Changing an antibody Fv against a nuclear transport factor 2 family protein

The starting design is an antibody Fv that sits on the N-terminal helix of a nuclear transport factor 2 family protein from Candidatus Bathyarchaeota. All structures and effects described here are a model's predictions, plausible but untested by experiment. Residues are numbered sequentially along each chain.

Target: MLSHMELQKIREAVDIYLLAIKTGDYKFFKRAFYPDAVVIYAGENDLKKKVTPIKVFADRIKERHESGTDSEEIPLEVTTSYVGGVANVRLDFKLKIGEKTLYGTDYLNLVKHDNQWKISQKIYDVTRTE

Starting design: VH: QVQLQQWGAGLLKPSETLSLTCAVYGGSVTGNLWSWIRQPPGKGLEWIGEIKYPYGTAYNPSLKSRVTISVDTSKNQFSLKLSSVTAADTAVYYCARILELEESLDFYNWGQGTLVTVSS VL: DVVMTQSPLSLPVTPGEPASISCRSSQSLVDSNGNNKLDWYLQKPGQSPQLLIYLASTRASGVPDRFSGSGSGTDFTLKISRVEAEDVGVYYCMQNLYLPLTFGQGTKVEIK

Backbone model:
């Protein structure tokens, strides 16, 4: 059964993730992700680099913003499913990075702990570039 | 104070698409949770679904295949479309704002209602 | 779906007398924080519904104190201590713990 309030809490966690991407600010990464969370890019060909710790990913996003390159992930379609304390959010996105626009999909896996939802894994691919 | 005004066609033939619009005054359509509810004549209330712009939709499973709720940020409006209507879809339709009151999500602001009749 | 059952469905009342409406849910409405996720709405003749009570027992802003809600788990009650003429209409309970959000059938309160 889908709890109305839990669904809104999961969506709020996704909003904090989007703020983390938009700002590059560590405070939003800490609110959105567990400390040992990982990011996995399907298009990465080097298996030794396939799994990125969240702190490394956050550093990369922060450095992007500090270099003067703005980025913003804009949801085009979002599908949420959950049971108990686990959730999956499919986020079809448009990502603006400076003058480039990328399209793709995130699968965000979230776990509830102490009445808060945070991302444990982000798995994504980029399907089109403009 | 948030106020809601709604409109749309009140008479439909079977198989047509119901289309209703709700204008939001005294607040922004973005960042709020908006809903549609219907009431067949002389009957109780049925929740249709909700949206939180830009992406947060949920629909009643009984209607999910036929219903779309969307937001027009430029006009500060949200809307309901219900496809392939039948006589069973005859009802008064309400738009509403869902507001969080102390860990509760409640229908706080309501539109005036629109009677939609589907001919037999 | 959570089924909400109201009784009575029709409640003729004499002004100044108390009134009581029962609402029962097919499942517990207690959330993980211990809150009972149950609303009461009043739909006066010719009007849109209005929120009376949330969290089973908390009056919404501007609702007179003659209205009170009680109950927990699966059994809930709305009481009107002294019915006034303006209290006529259809009263609905609604659960807002689980999707889809579901209403009781309504209780029509009218002056006899």
């Amino acid at each position: 059964m889908l709890s109305h309030m839990e669904l809104q809490k999961i969506r709020e966690a996704v909003d904090i993730y989007l703020l983390a991407i938009k700002t590059g600010d560590y405070k939003f990464f800490k609110r959105a992700f567990y400390p040992d969370a990982v990011v996995i890019y399907a298009g990465e060909n080097d298996l030794k680099k396939k799994v990125t710790p969240i702190k490394v990913f956050a550093d990369r996003i922060k450095e992007r913003h500090e270099s003067g390159t703005d980025s913003e992930e804009i949801p085009l379609e979002v599908t949420t499913s959950y049971v108990g304390g686990v959730a999956n959010v499919r986020l079809d996105f448009k990502l603006k990075i400076g003058e480039k626009t990328l399209y793709g999909t995130d699968y965000l896996n979230l776990v509830k702990h102490d009445n808060q939802w945070k991302i444990s894994q982000k798995i994504y691919d980029v399907t089109r570039t403009e | 104070q948030v106020q809601l005004q709604q409109w749309g066609a009140g008479l439909l033939k079977p198989s047509e698409t119901l289309s209703l619009t709700c204008a939001v005054y005294g607040g922004s359509v973005t960042g709020n949770l908006w809903s549609w509810i219907r009431q067949p004549p002389g009957k109780g209330l049925e929740w249709i679904g909700e949206i939180k712009y830009p992406y947060g939709t949920a629909y009643n499973p009984s209607l999910k295949s036929r219903v779309t709720i969307s937001v027009d940020t430029s006009k500060n409006q949200f809307s309901l479309k219900l496809s392939s209507v039948t006589a069973a879809d005859t009802a008064v339709y309400y738009c509403a704002r869902i507001l969080e009151l102390e860990e509760s999500l409640d229908f706080y602001n309501w539109g005036q209602g629109t009677l939609v009749t589907v001919s037999s | 779906d959570v089924v909400m059952t109201q009784s009575p469905l029709s409640l003729p009342v004499t002004p100044g007398e108390p009134a009581s409406i029962s609402c029962r849910s097919s499942q517990s409405l207690v959330d993980s924080n211990g809150n009972n996720k149950l609303d009461w709405y009043l739909q006066k003749p010719g009007q849109s519904p209005q929120l009376l009570i949330y969290l089973a027992s908390t009056r919404a802003s501007g609702v007179p104190d003659r209205f009170s809600g009680s109950g927990s788990g699966t059994d809930f009650t709305l009481k009107i201590s002294r019915v006034e003429a303006e209290d006529v209409g259809v009263y609905y309970c609604m659960q807002n713990l689980y999707l889809p959000l579901t209403f009781g059938q309504g209780t029509k309160v009218e002056i006899k």

The light chain holds the target's N-terminus through backbone hydrogen bonds to L2 and H4. The heavy chain follows the target helix past Q8, R11 and D15, reaching a neighbouring strand at P75 and V78. This is the initial working design.

The first variant combines heavy-chain E50Q/A58N with light-chain L97R. The glutamate hydrogen-bonds to target H4 and Q8, the alanine grazes target L7 and R11, and the leucine's backbone bonds to that of H4. The set is predicted to be strongly deleterious. The variant cannot be placed reliably, so contacts offer no explanation.

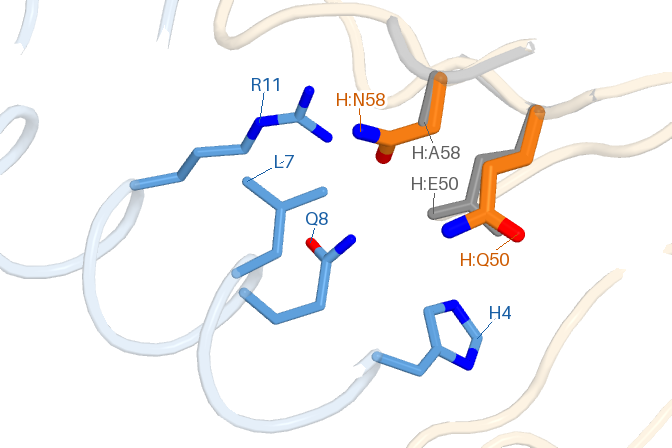
Heavy-chain E50Q/A58N laid onto the earlier pose near target H4, L7, Q8 and R11, with old side chains gray, new ones orange and target residues blue. These views use one predicted model apiece and draw its polar contacts as dashes; some don't hold up in repeat predictions, and the text doesn't count them.

Heavy-chain L105I comes with light-chain L97Y. The former leucine rests against target H4, M5 and Q8, while the latter makes the backbone bond to H4. The prediction is strongly deleterious. With no dependable pose, neither the altered branching nor the added ring can be singled out.

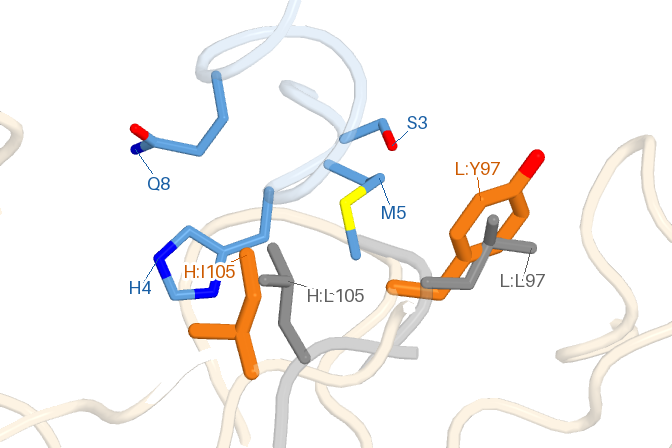
Heavy-chain L105I and light-chain L97Y beside target S3, H4, M5 and Q8.

Heavy-chain E50P/Y55N and light-chain Y98G replace the glutamate at target H4 and Q8, a tyrosine lying between helix and strand, and a tyrosine against target M1. Together they are predicted to be highly deleterious. The pose is uncertain, though losing the rings or straining the backbone with proline could contribute.

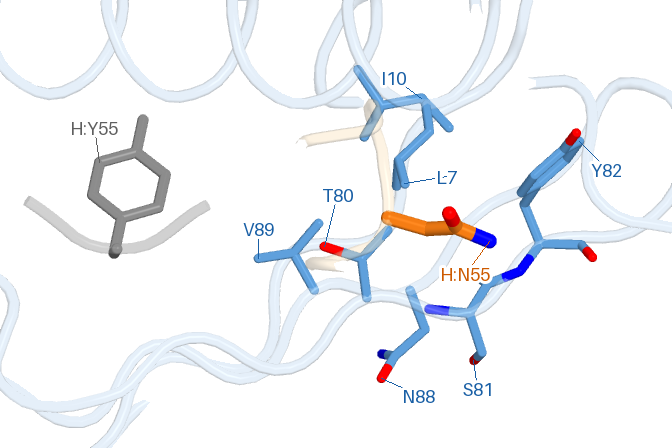
Heavy-chain Y55N laid onto the earlier pose, with target L7, I10, T80, S81, Y82, N88 and V89.

Heavy-chain G56K/E103D/S104A alters a glycine whose backbone bonds to target R11, plus residues that skim target M5. A strongly deleterious effect is predicted, and no trustworthy pose emerges. Lysine might be repelled by the target arginine, but that is conjecture.

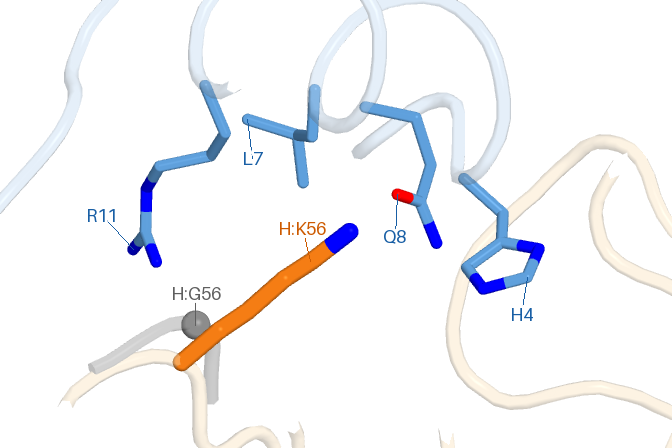
Heavy-chain G56K with target H4, L7, Q8 and R11.

Next come heavy-chain S28P and light-chain K37M. The serine has no lasting target contact, and the lysine only brushes target M5. The pair is predicted to be beneficial and enters the working design. Neither new residue steadily touches the target, while heavy-chain E50 loses its bond to target Q8 and heavy-chain Y55 its contact with target P75. These contacts do not explain the gain.

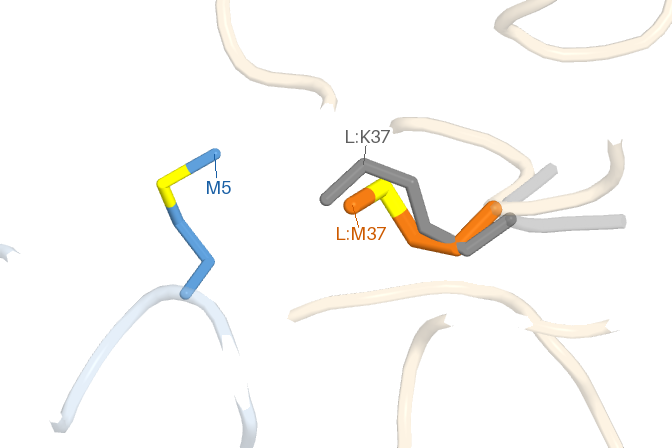
Light-chain K37M near target M5.

In heavy-chain K52F/Y53S/G56L, the original lysine leans on target R11, the glycine now just grazes it, and the tyrosine makes no steady contact. This variant is predicted to be beneficial, and all its changes are carried forward. Heavy-chain F52 spreads over target Q8, R11, E12 and D15, heavy-chain L56 meets target R11, V14 and V78, and the serine stays unengaged. Heavy-chain E50 gains a salt bridge to R11, while heavy-chain Y55 leaves that arginine for target I74. The ring and leucine probably help by covering nonpolar surface, including the arginine's hydrocarbon stem, while its charged tip pairs with glutamate.

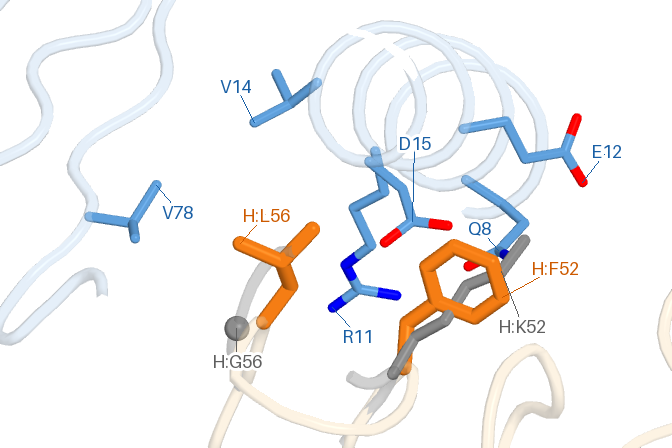
Heavy-chain K52F/G56L, with the old binder laid onto the new pose, among target Q8, R11, E12, V14, D15 and V78.

Heavy-chain Y55L/T57N is joined by light-chain L99Y. The tyrosine now bonds to target E72 and lies against I74 and P75, the threonine skims target R11, and the leucine touches target H4 while bonding to the L2 backbone. The result is predicted to be strongly deleterious. Light-chain Y99 adds contacts, including a hydrogen bond to target R11, but heavy-chain L55 keeps only target P75 and heavy-chain E50 loses its packing against H4 and R11. The additions apparently cannot repay the losses.

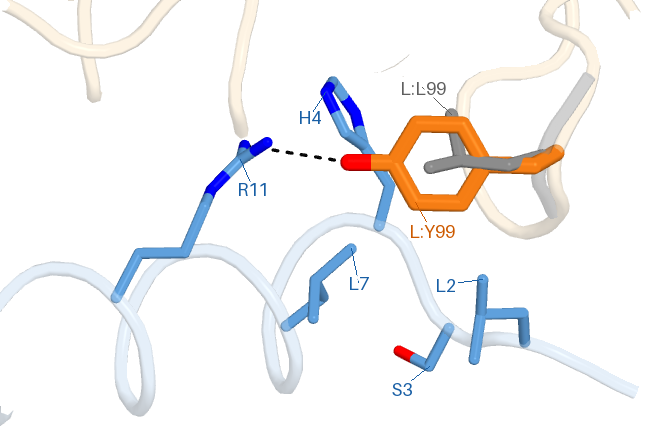
Light-chain L99Y with target L2, S3, H4, L7 and R11.

Heavy-chain T57S/I98S trims residues in marginal contact with target R11 and H4, respectively. It is predicted to be neutral, leaving the working design as it is. Heavy-chain S57 still grazes the arginine, heavy-chain S98 has no steady contact, and light-chain L99 loses its backbone bond to target L2. The trimmed side chains probably contribute little.

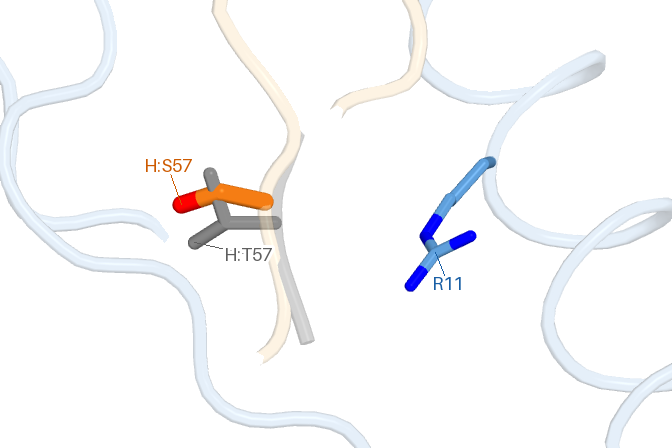
Heavy-chain T57S beside target R11.

Another variant carries heavy-chain L56I and light-chain Y98G/L99W. The heavy-chain leucine covers target R11, V14 and V78, and the light-chain pair holds target M1, L2 and H4. These changes are predicted to be severely deleterious. Isoleucine keeps the same partners, but glycine only brushes the N-terminus, and tryptophan reaches target L7 and R11 without the L2 bond. Heavy-chain E50 also loses packing against R11, so crowding by the large ring may play a part.

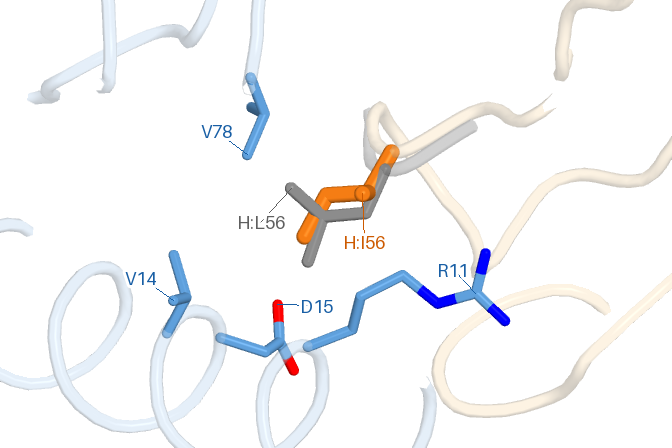
Heavy-chain L56I with target R11, V14, D15 and V78.

Heavy-chain L105F and light-chain L97H/Y98R change the leucine on target H4, M5 and Q8, the backbone partner of H4, and the ring on target M1. The predicted effect is strongly deleterious. Histidine preserves the backbone bond and arginine adds one to the M1 backbone, but phenylalanine loses H4. Heavy-chain E100 and light-chain Q27 also part from target M5 and M1, respectively, suggesting a poorer fit around the start of the helix.

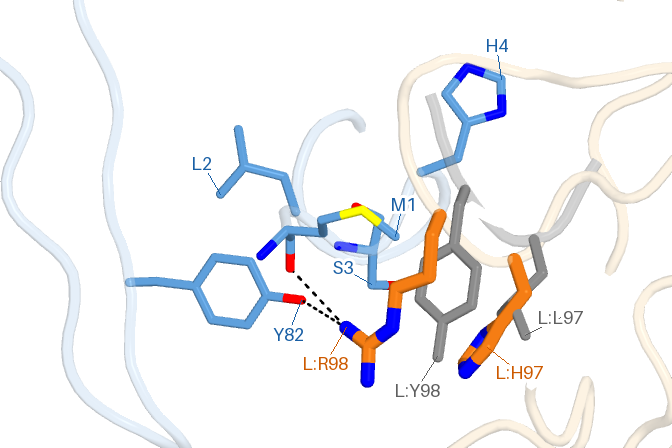
Light-chain L97H/Y98R with target M1, L2, S3, H4 and Y82.

Heavy-chain F52K/L56G restores the starting residues where phenylalanine and leucine flank target R11. This is predicted to be highly deleterious. Lysine forms a salt bridge with target D15 and the glycine backbone bonds to R11, yet their packing no longer extends to target Q8, E12, V14 or V78. Nonpolar coverage seems worth more here than these polar links, although the credit belongs to the pair jointly.

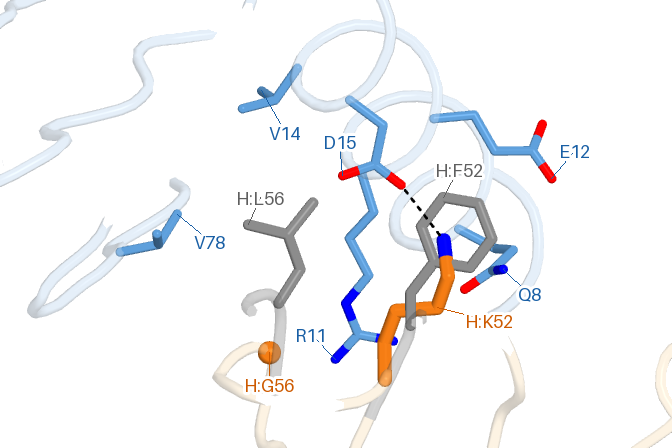
Heavy-chain F52K/L56G among target Q8, R11, E12, V14, D15 and V78.

Heavy-chain E50S/F52Y shortens the glutamate linking target H4 and R11 and adds a hydroxyl to the ring on the helix. The combination is predicted to be strongly deleterious. Serine makes no stable contact, and tyrosine shifts toward target H4 and L7, leaving E12 and D15. The ring may be moving into the vacated space, where it bonds to H4 but cannot replace the salt bridge.

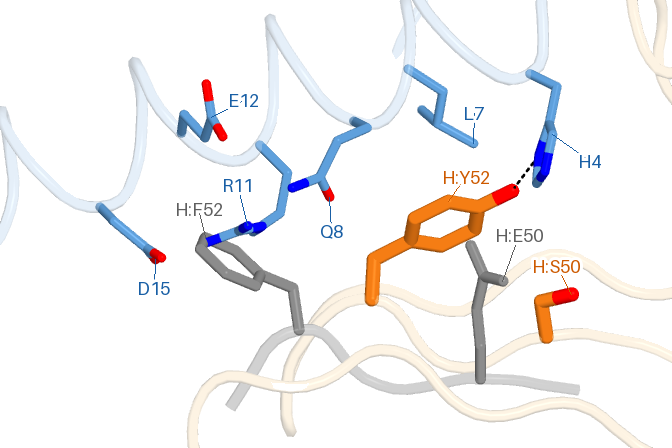
Heavy-chain E50S/F52Y with target H4, L7, Q8, R11, E12 and D15.

Heavy-chain L56V and light-chain L99V/L101I put beta-branched residues in place of leucines, the first touching target R11, V14 and V78 and the others target H4. The prediction is severely deleterious. The light-chain contacts persist, but heavy-chain V56 misses V14 and heavy-chain E50 loses packing against H4. Shorter reach at heavy-chain position 56 is one possible cause.

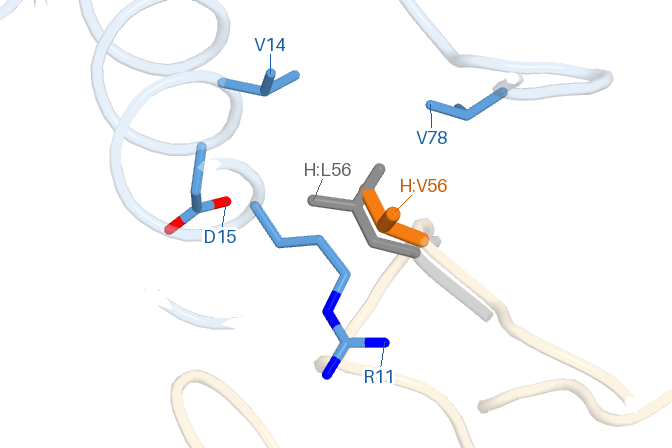
Heavy-chain L56V near target R11, V14, D15 and V78.

Light-chain Y98F/L99V modifies the ring on target M1 and the leucine at target L2 and H4. It is predicted to be neutral and is not kept. Both positions retain their contacts, while heavy-chain L56 gains target D15 and heavy-chain E50 again loses packing against H4. The hydroxyl appears dispensable and this valine tolerable, which points to heavy-chain L56V or light-chain L101I in the preceding variant.

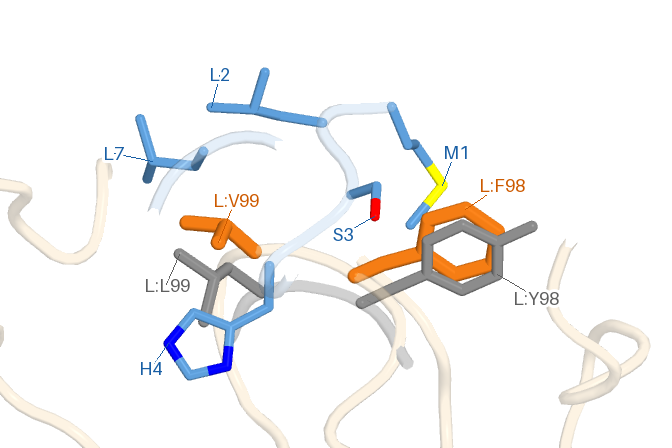
Light-chain Y98F/L99V with target M1, L2, S3, H4 and L7.

Heavy-chain L33T/Y55N accompanies light-chain L97V. The heavy-chain leucine lightly touches target H4, Q8 and R11, the tyrosine engages target E72, I74 and P75, and the light-chain leucine bonds to the H4 backbone. A strongly deleterious outcome is predicted. Threonine gains a hydrogen bond to Q8 and valine keeps the backbone bond, but asparagine reaches only P75. As with leucine at heavy-chain position 55, reduced coverage of the strand may be costly.

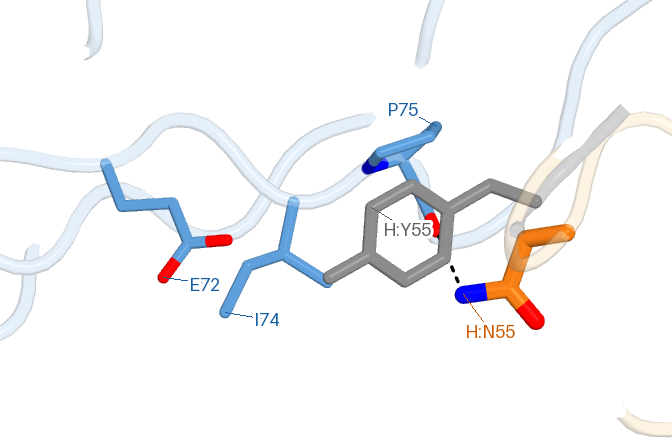
Heavy-chain Y55N beside target E72, I74 and P75.

The best design overall carries heavy-chain S28P/K52F/Y53S/G56L and light-chain K37M. It is predicted to be far better than the start, with a confidently modelled interface.

Final design: VH: QVQLQQWGAGLLKPSETLSLTCAVYGGPVTGNLWSWIRQPPGKGLEWIGEIFSPYLTAYNPSLKSRVTISVDTSKNQFSLKLSSVTAADTAVYYCARILELEESLDFYNWGQGTLVTVSS VL: DVVMTQSPLSLPVTPGEPASISCRSSQSLVDSNGNNMLDWYLQKPGQSPQLLIYLASTRASGVPDRFSGSGSGTDFTLKISRVEAEDVGVYYCMQNLYLPLTFGQGTKVEIK

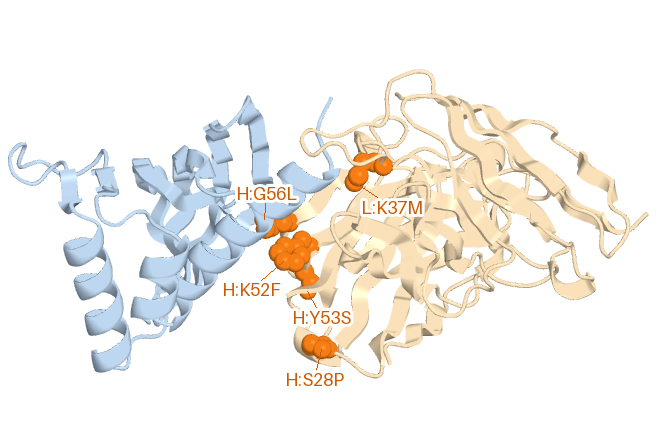
The whole final complex, with the target pale blue, the binder pale orange and side chains that differ from the start as orange spheres.

The predictions favor a binder that surrounds target R11 with an acid at heavy-chain position 50, phenylalanine at 52 and leucine at 56, while heavy-chain Y55 offers a ring and a hydrogen bond to the neighbouring strand. Near the target's N-terminus, they favor leucines at heavy-chain 105 and light-chain 101 against H4, an aromatic ring at light-chain 98 against M1, and backbone pairing from light-chain 97 and 99, with a modest aliphatic side chain at 99.

They disfavor losing the heavy-chain acid at 50, shrinking heavy-chain 55 or 56, putting large rings at light-chain 99, and trading broad nonpolar contact for isolated polar bonds. Because the changes come in groups, these preferences at individual positions remain inferences.